How does a small helical protein hold a patch that is greasy in one place and polar or charged in the next? That is the problem posed by this site on glycerol dehydratase from Eubacteriales; the sequence shown may be one domain of it. Nothing described here has been made or assayed: structures and outcomes alike are computed, and any effect on binding is a prediction.

Target: MIRNKPSIHLYHNAGDDKLIKEICAGMEEEGVPFEISAYTDSNVDSLCYEASKTSVLGVGIGIIDYLVAIQMSPLPKGKNLFQVNHPTSIQARLLGMNAARAVKRMPFKPI

Starting binder, 65 residues: MENEEEIVALSLRIFQSFQDGSINPDQAEKYLKNLYKELKSQPEPSPDALKFIKFLIENVEEAKQ

The target offers oily side chains (Met72, Leu75, Leu81, Phe82, Met106, Phe108), prolines (Pro74, Pro76, Pro107), a polar Ser73, and the positive Lys79 and Arg105. The binder meets them with helix 1 and helix 3. The starting design is the first incumbent.

### Step 1: Gln19Asp, Asp48Arg, Phe55Trp

Q: In helix 1, Gln19 only grazes the target's Phe82. In helix 3, Asp48 hydrogen-bonds to Ser73, and Phe55 lies against Met72, Ala102, Arg105, Met106 and Phe108. What if they become Asp, Arg and Trp?

A: The triple mutant is predicted to bind worse, so the incumbent stays. The model gives no dependable pose, so new contacts cannot be read. One plausible factor is Trp's extra bulk, but the three mutations are not separated.

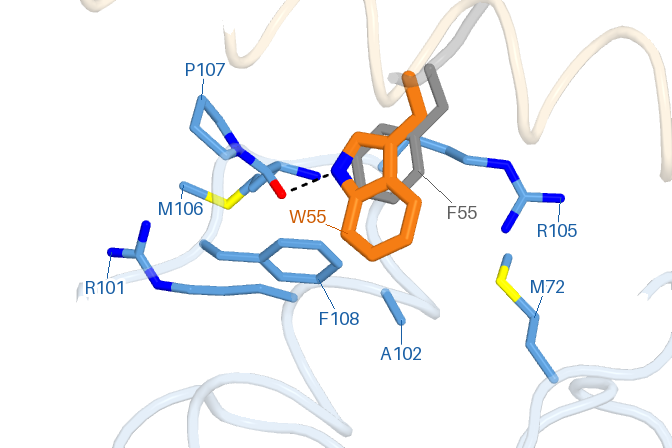
Phe55Trp beside the target's Arg105, Met106 and Phe108, with the old side chain gray, the new one orange and the target blue. Here and below, any dashes link polar atoms that lie close in one sampled model; a bond that most other predictions lack is treated as absent in the text.

### Step 2: Leu12Met, Phe55Tyr

Q: Leu12 of helix 1 nestles against the target's Leu75, Lys79 and Leu81, while Phe55 keeps its broad contact around Phe108. Can Met and Tyr take over?

A: The modelled interface deteriorates, and the incumbent holds. The new side chains have no reliable placement. Tyr adds a polar hydroxyl to a largely oily contact, which may cost something, though Met could equally be responsible.

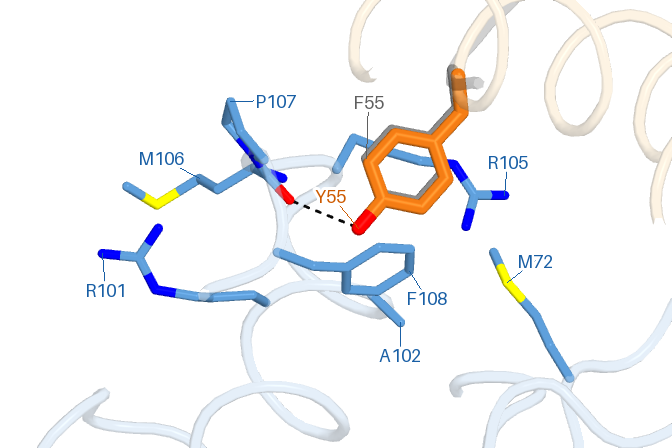
Phe55Tyr near the target's Met72, Arg105, Met106 and Phe108.

### Step 3: Asp48Tyr, Glu62Ile

Q: Asp48 hydrogen-bonds to the target's Ser73, and Glu62, further along helix 3, rests on Pro107. What happens when both acids give way to larger, uncharged side chains?

A: The predicted effect is negative; the incumbent is unchanged. With no trustworthy pose, the fate of either contact is unknown. Losing the acid that pairs with Ser73 is a reasonable suspect, no more.

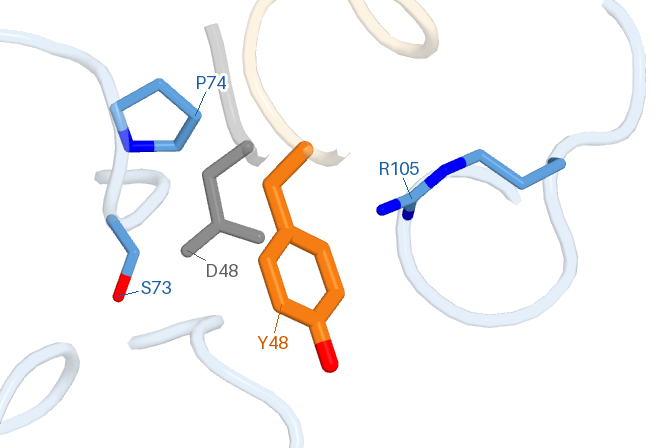
Asp48Tyr with the target's Ser73, Pro74 and Arg105.

### Step 4: Phe15Leu, Asn59Leu

Q: Phe15 in helix 1 and Asn59 in helix 3 both press on the target's Phe108, and the Asn side chain also hydrogen-bonds to that residue's backbone. Would two leucines do as well?

A: This pair is predicted to bind worse and is set aside. Its interface is not confidently modelled. Leu cannot make the side-chain hydrogen bond that Asn59 makes, a likely loss, but the change at Phe15 is tangled up with it.

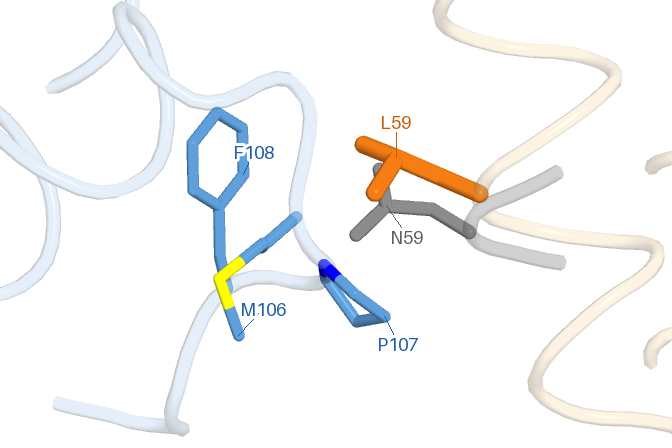
Asn59Leu facing the target's Met106, Pro107 and Phe108.

### Step 5: Asp48Thr, Asn59Ser

Q: Here both helix 3 hydrogen-bonding residues change: Asp48, partner of the target's Ser73, and Asn59, partner of the Phe108 backbone. Are smaller hydroxyl side chains enough?

A: The modelled interface deteriorates again, and the incumbent remains. No settled pose shows whether either hydrogen bond survives. Both replacements can hydrogen-bond in principle, so polarity alone does not appear to be sufficient.

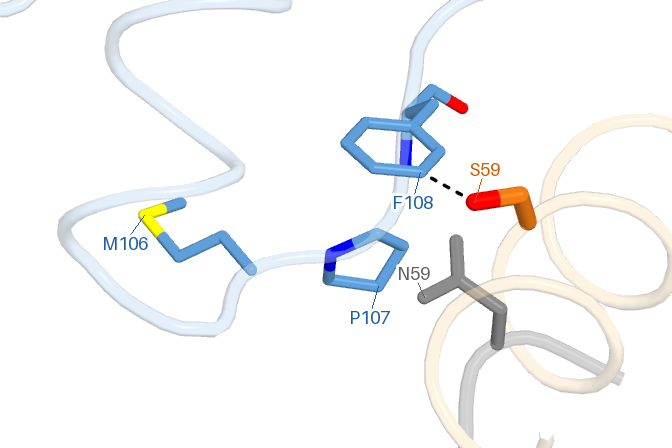
Asn59Ser near the target's Met106, Pro107 and Phe108.

### Step 6: Gln19Ile, Asn59Leu

Q: Leu returns at position 59, where Asn bonds to and covers the target's Phe108. This time its companion is Ile at Gln19, which has only a marginal contact with Phe82. Does the new partner help?

A: No: the predicted effect is negative, and the incumbent stands. The pose is again too uncertain to read. Losing Asn59's polar group fits this result as it does step 4, though neither step tests Leu59 alone.

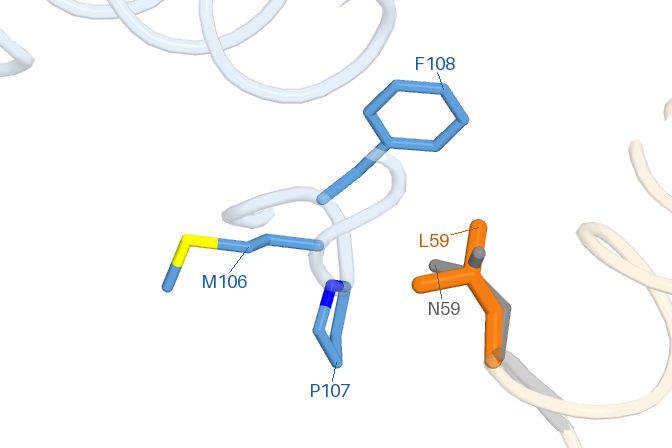
Asn59Leu laid onto the earlier design's pose, by the target's Met106, Pro107 and Phe108.

### Step 7: Leu12Ile, Glu62Asp

Q: Leu12 sits against the target's Leu75, Lys79 and Leu81; Glu62 rests on Pro107. Both mutations are conservative, one swapping an oily side chain for its isomer, the other shortening an acid. Does so little matter?

A: Apparently it does, since the pair is predicted to bind worse. The incumbent is kept. New contacts cannot be assigned; the branched shape of Ile may suit the Leu12 site less well, but Asp62 could also be to blame.

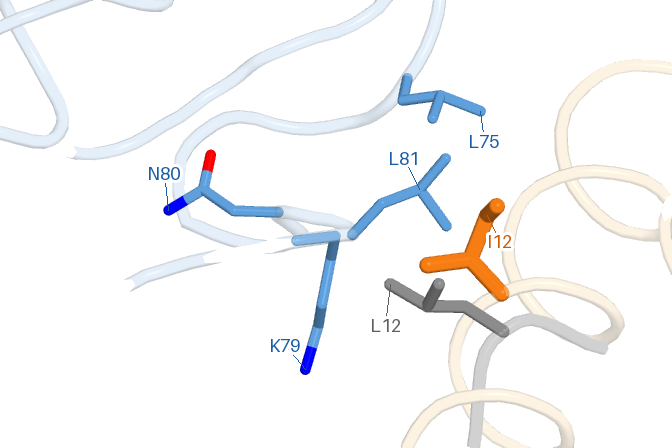
Leu12Ile among the target's Leu75, Lys79, Asn80 and Leu81.

### Step 8: Val8Ile, Asn59Asp

Q: Val8 in helix 1 contacts the target's Pro74 and Leu75. Asn59 still holds Phe108 through its backbone and its ring. What do a slightly larger Ile and a negatively charged Asp do?

A: The modelled interface worsens, and the incumbent survives. There is no firm pose to explain why. A charge beside Phe108 may be unwelcome, but the contribution of Ile8 is not isolated.

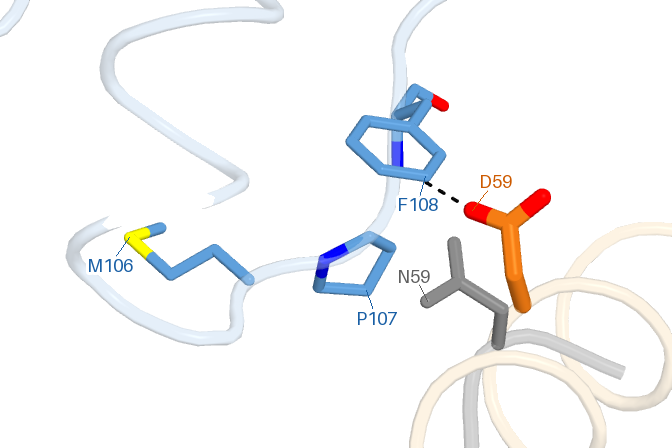
Asn59Asp close to the target's Met106, Pro107 and Phe108.

### Step 9: Phe55Leu, Asn59Thr

Q: Phe55 spans the target's Met72, Ala102, Arg105, Met106 and Phe108; Asn59 bonds to the Phe108 backbone and lies on its side chain. What if the first becomes smaller but stays oily, and the second becomes Thr?

A: The pair is predicted to bind far better and becomes the new incumbent. Leu55 keeps Arg105, Met106 and Phe108 but gives up Met72 and Ala102. Thr59 retains the hydrogen bond and adds Pro107, while Leu12 loses Leu81. Thr perhaps succeeds by joining a hydroxyl to a methyl group, though credit belongs to the pair.

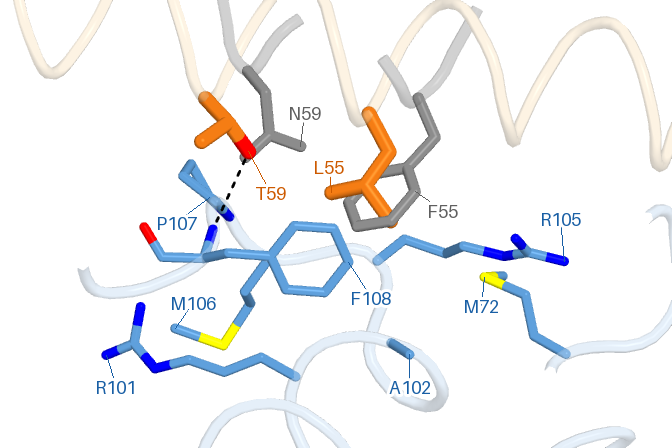
Phe55Leu and Asn59Thr around the target's Arg105, Met106, Pro107 and Phe108.

### Step 10: Gln19Thr, Leu56Tyr

Q: Two residues at the margins change: Gln19, close to the target's Phe82, and Leu56 of helix 3, which just reaches Phe108. Do such slight contacts leave room for Thr and Tyr?

A: The prediction is far worse, and the incumbent from step 9 stays. No pose is dependable. Tyr is much bulkier than Leu and may not fit, but the contacts cannot confirm it.

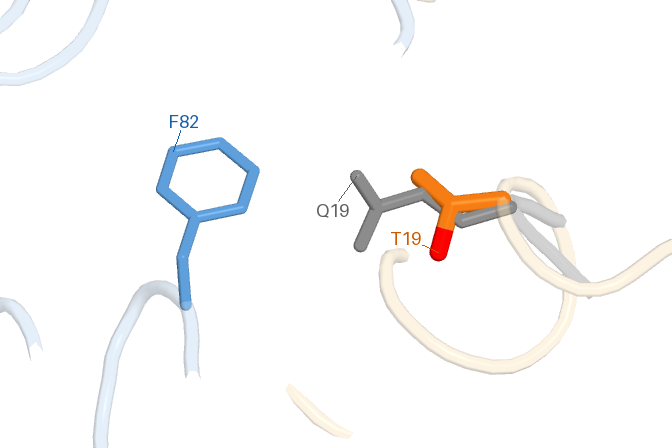
Gln19Thr laid onto the earlier design's pose, near the target's Phe82.

### Step 11: Ala9Val, Lys51Glu, Glu62Ala

Q: Ala9 in helix 1 has a faint contact with the target's Lys79, Lys51 in helix 3 a faint one with Arg105, and Glu62 rests on Pro107. What follows from more bulk, a reversed charge and a trimmed acid?

A: The modelled interface improves greatly, and this triple mutant is the new incumbent. Val9 now covers Pro76 and Lys79, Glu51 forms a salt bridge with Arg105, Ala62 keeps Pro107, and Leu12 regains Leu81. Replacing a like charge with an opposite one near Arg105 is a sensible reason, but the gain is shared among three mutations.

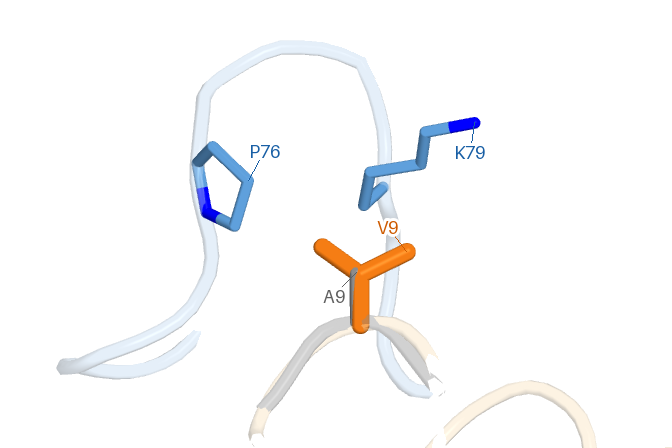
Ala9Val against the target's Pro76 and Lys79.

### Step 12: Phe15Met, Glu58Ala

Q: In the incumbent, Phe15 touches the target's Phe82 and Phe108, and Glu58 in helix 3 lightly meets Arg105 and Pro107. How much do the aromatic ring and the acid contribute?

A: The predicted effect is roughly neutral, so the incumbent is retained. Met15 has no lasting contact, Ala58 keeps only a light touch on Pro107, and Gln16 loses its hydrogen bond to the Asn80 backbone. The contacts look poorer than the outcome, and nothing in them explains the difference.

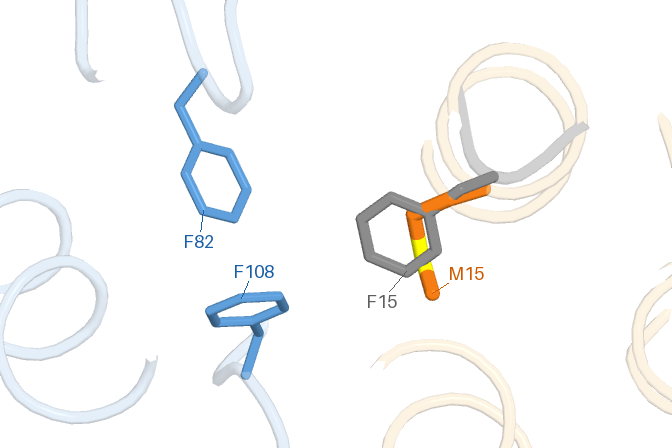
Phe15Met by the target's Phe82 and Phe108.

### Step 13: Leu12Val, Glu51Leu

Q: Leu12 contacts the target's Leu75, Lys79 and Leu81, and Glu51 is salt-bridged to Arg105. Can a shorter oily residue and an uncharged one replace them?

A: This version is predicted to bind far worse; the incumbent stays. Val12 loses Lys79, and Leu51 lies on Arg105 without the salt bridge. Phe15 trades Phe82 and Phe108 for Leu81, and Val8 leaves Pro74. Phe52 gains Leu81 and Leu56 gains Phe108, evidently without compensating. The lost charge pairing may contribute.

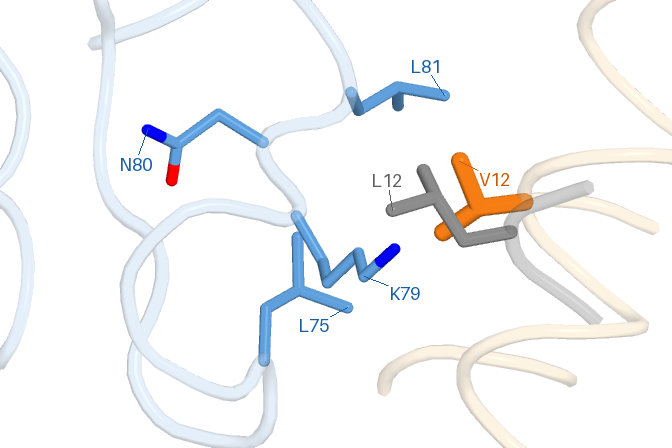
Leu12Val among the target's Leu75, Lys79, Asn80 and Leu81.

### Step 14: Glu5Met, Leu12Asn, Glu51Asp

Q: Glu5 in helix 1 lies on the target's Pro76, Leu12 fills its oily site, and Glu51 pairs with Arg105. What if these become Met, Asn and the shorter acid Asp?

A: The modelled interface deteriorates sharply, leaving the incumbent in place. The pose is not reliable. Putting polar Asn where Leu12 meets Leu75 and Leu81 is a likely fault, although it is not tested alone.

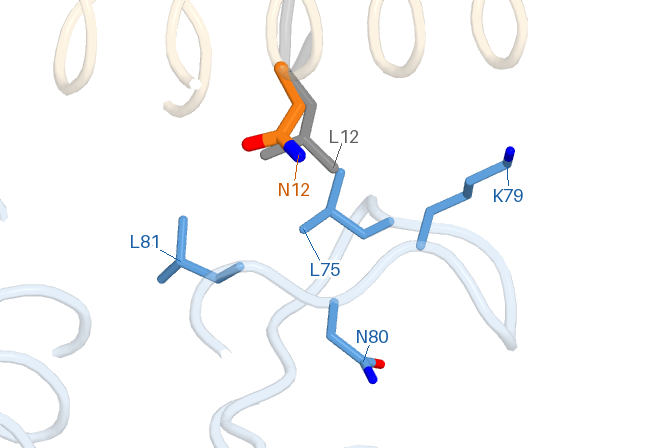
Leu12Asn laid onto the earlier design's pose, near the target's Leu75, Lys79 and Leu81.

### Step 15: Gln19Thr, Leu55Ser, Leu56Met

Q: Leu55 lies against the target's Arg105, Met106 and Phe108. Gln19 and Leu56 have only slight contacts, with Phe82 and Phe108. What does a small polar Ser do at 55, beside Thr and Met?

A: The predicted effect is strongly negative, and the incumbent holds. No new contact can be trusted. Ser offers little oily surface to Met106 and Phe108, which probably hurts, within a three-way change.

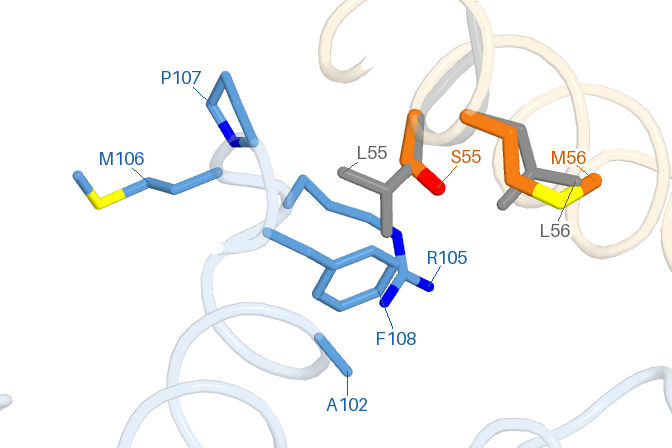
Leu55Ser and Leu56Met laid onto the earlier design's pose, by the target's Arg105, Met106 and Phe108.

### Step 16: Glu5Arg, Glu51Lys, Leu56Ser

Q: Glu5 touches the target's Pro76, Glu51 is salt-bridged to Arg105, and Leu56 skims Phe108. What if both acids turn positive and Leu becomes Ser?

A: The triple mutant is predicted to bind far worse, so it is dropped. Its pose is unresolved. Lys51 would place like charges together near Arg105, a probable penalty, with the other two shares unknown.

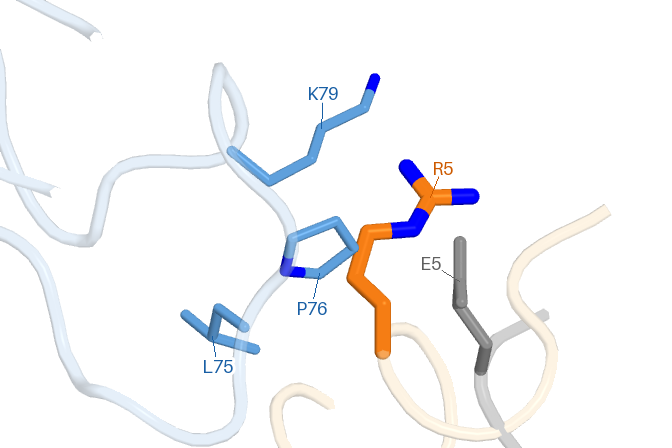
Glu5Arg close to the target's Leu75, Pro76 and Lys79.

### Step 17: Phe52His, Thr59Leu

Q: Phe52 in helix 3 covers the target's Met72, Pro74 and Leu75. Thr59 contacts Pro107 and Phe108 and bonds to the Phe108 backbone. Can His and Leu stand in?

A: The prediction falls steeply, and the incumbent remains. The model settles on no clear pose. His is more polar than Phe, and Leu cannot supply Thr's hydrogen bond; either loss could matter.

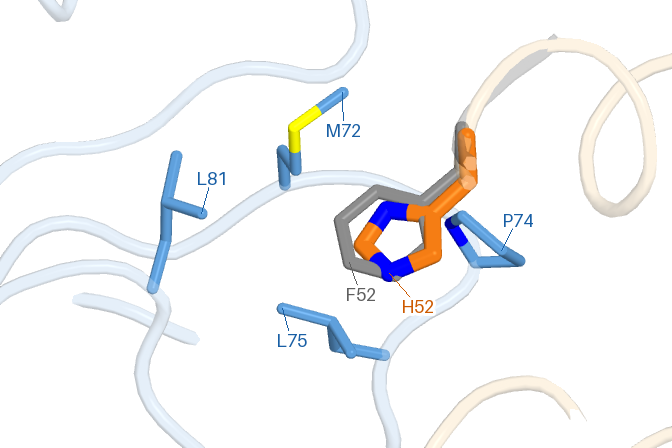
Phe52His laid onto the earlier design's pose, with the target's Met72, Pro74 and Leu75.

### Step 18: Glu2Arg, Glu58Asp

Q: Glu2, in the loop before helix 1, has no stable contact with the target. Glu58 brushes Arg105 and Pro107. Can reversing one charge and shortening the other acid make a difference?

A: The pair is predicted to bind better and becomes the new incumbent. Yet Arg2 still has no stable contact, and Asp58 only brushes Pro107. The contacts do not account for the gain.

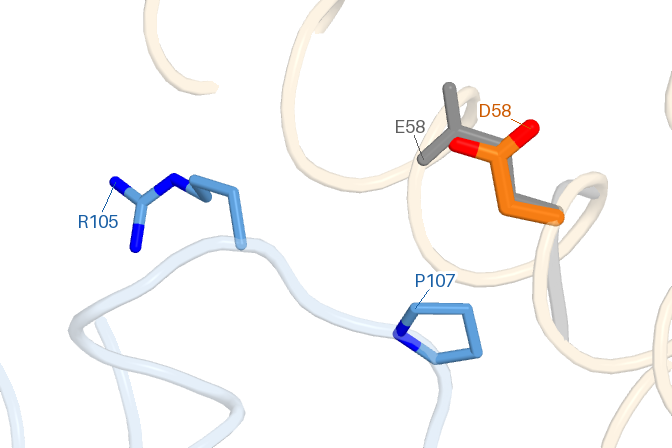
Glu58Asp near the target's Arg105 and Pro107.

### Step 19: Ile7Leu, Ile14Val, Glu51Ala

Q: Ile7 and Ile14 in helix 1 have no stable target contact, while Glu51 is salt-bridged to Arg105. What happens if the first two change subtly and the acid is removed?

A: The predicted effect is close to nil, and the incumbent is kept. Leu7 and Val14 still make no stable contact. Ala51 rests on Arg105, Val8 gains Leu75, and Asp48 forms its own salt bridge with Arg105, which may offset the lost one.

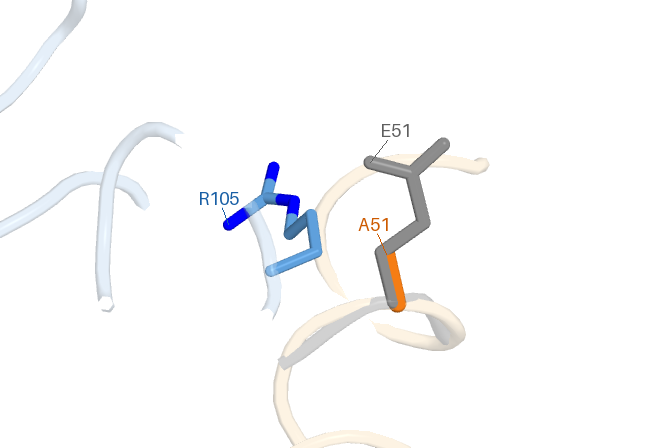
Glu51Ala beside the target's Arg105.

### What this target wants from a binder

The overall best is the design from step 18, predicted to bind far better than the starting one.

Final binder: MRNEEEIVVLSLRIFQSFQDGSINPDQAEKYLKNLYKELKSQPEPSPDALEFIKLLIDTVEAAKQ

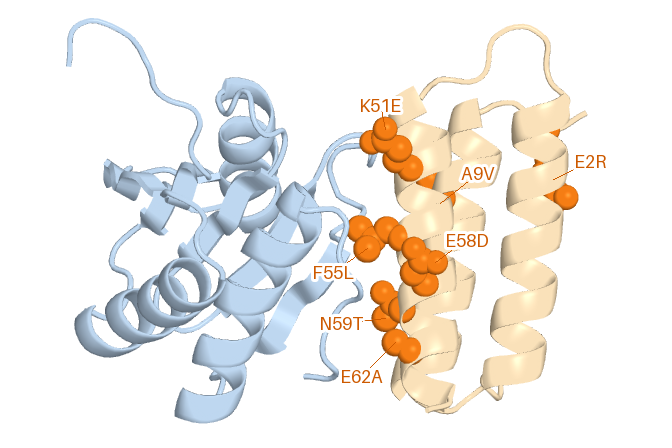
The whole final complex, with the target pale blue, the binder pale orange and the side chains that differ from the start as orange spheres.

The predictions favor two helices that place oily side chains on the target's oily patches and polar ones at a few chosen points. In helix 1, Leu12 suits Leu75, Lys79 and Leu81: Met, Ile, Val and Asn all appear in weaker combinations. Val9 adds cover over Pro76 and Lys79. Phe15 reaches Phe82 and Phe108, though Met there comes out level. Glu5 is best left on Pro76.

In helix 3, Phe52 covers Met72, Pro74 and Leu75. Position 55 favors Leu over the aromatics or Ser, and position 59 favors Thr, which both touches Phe108 and bonds to its backbone; Leu, Ser and Asp fare worse there. Asp48 is worth keeping for Ser73. An acid at 51 suits Arg105, and Glu is the safer choice, but Ala's level result suggests that the salt bridge can be replaced. Small Ala62 is enough at Pro107.

What to avoid is a positive charge facing Arg105, polar side chains in the oily sites, and changes at Leu56, where Tyr, Met and Ser all accompany large predicted losses. Most of these mutations came in groups, so each preference is a lead to test singly, not a settled rule.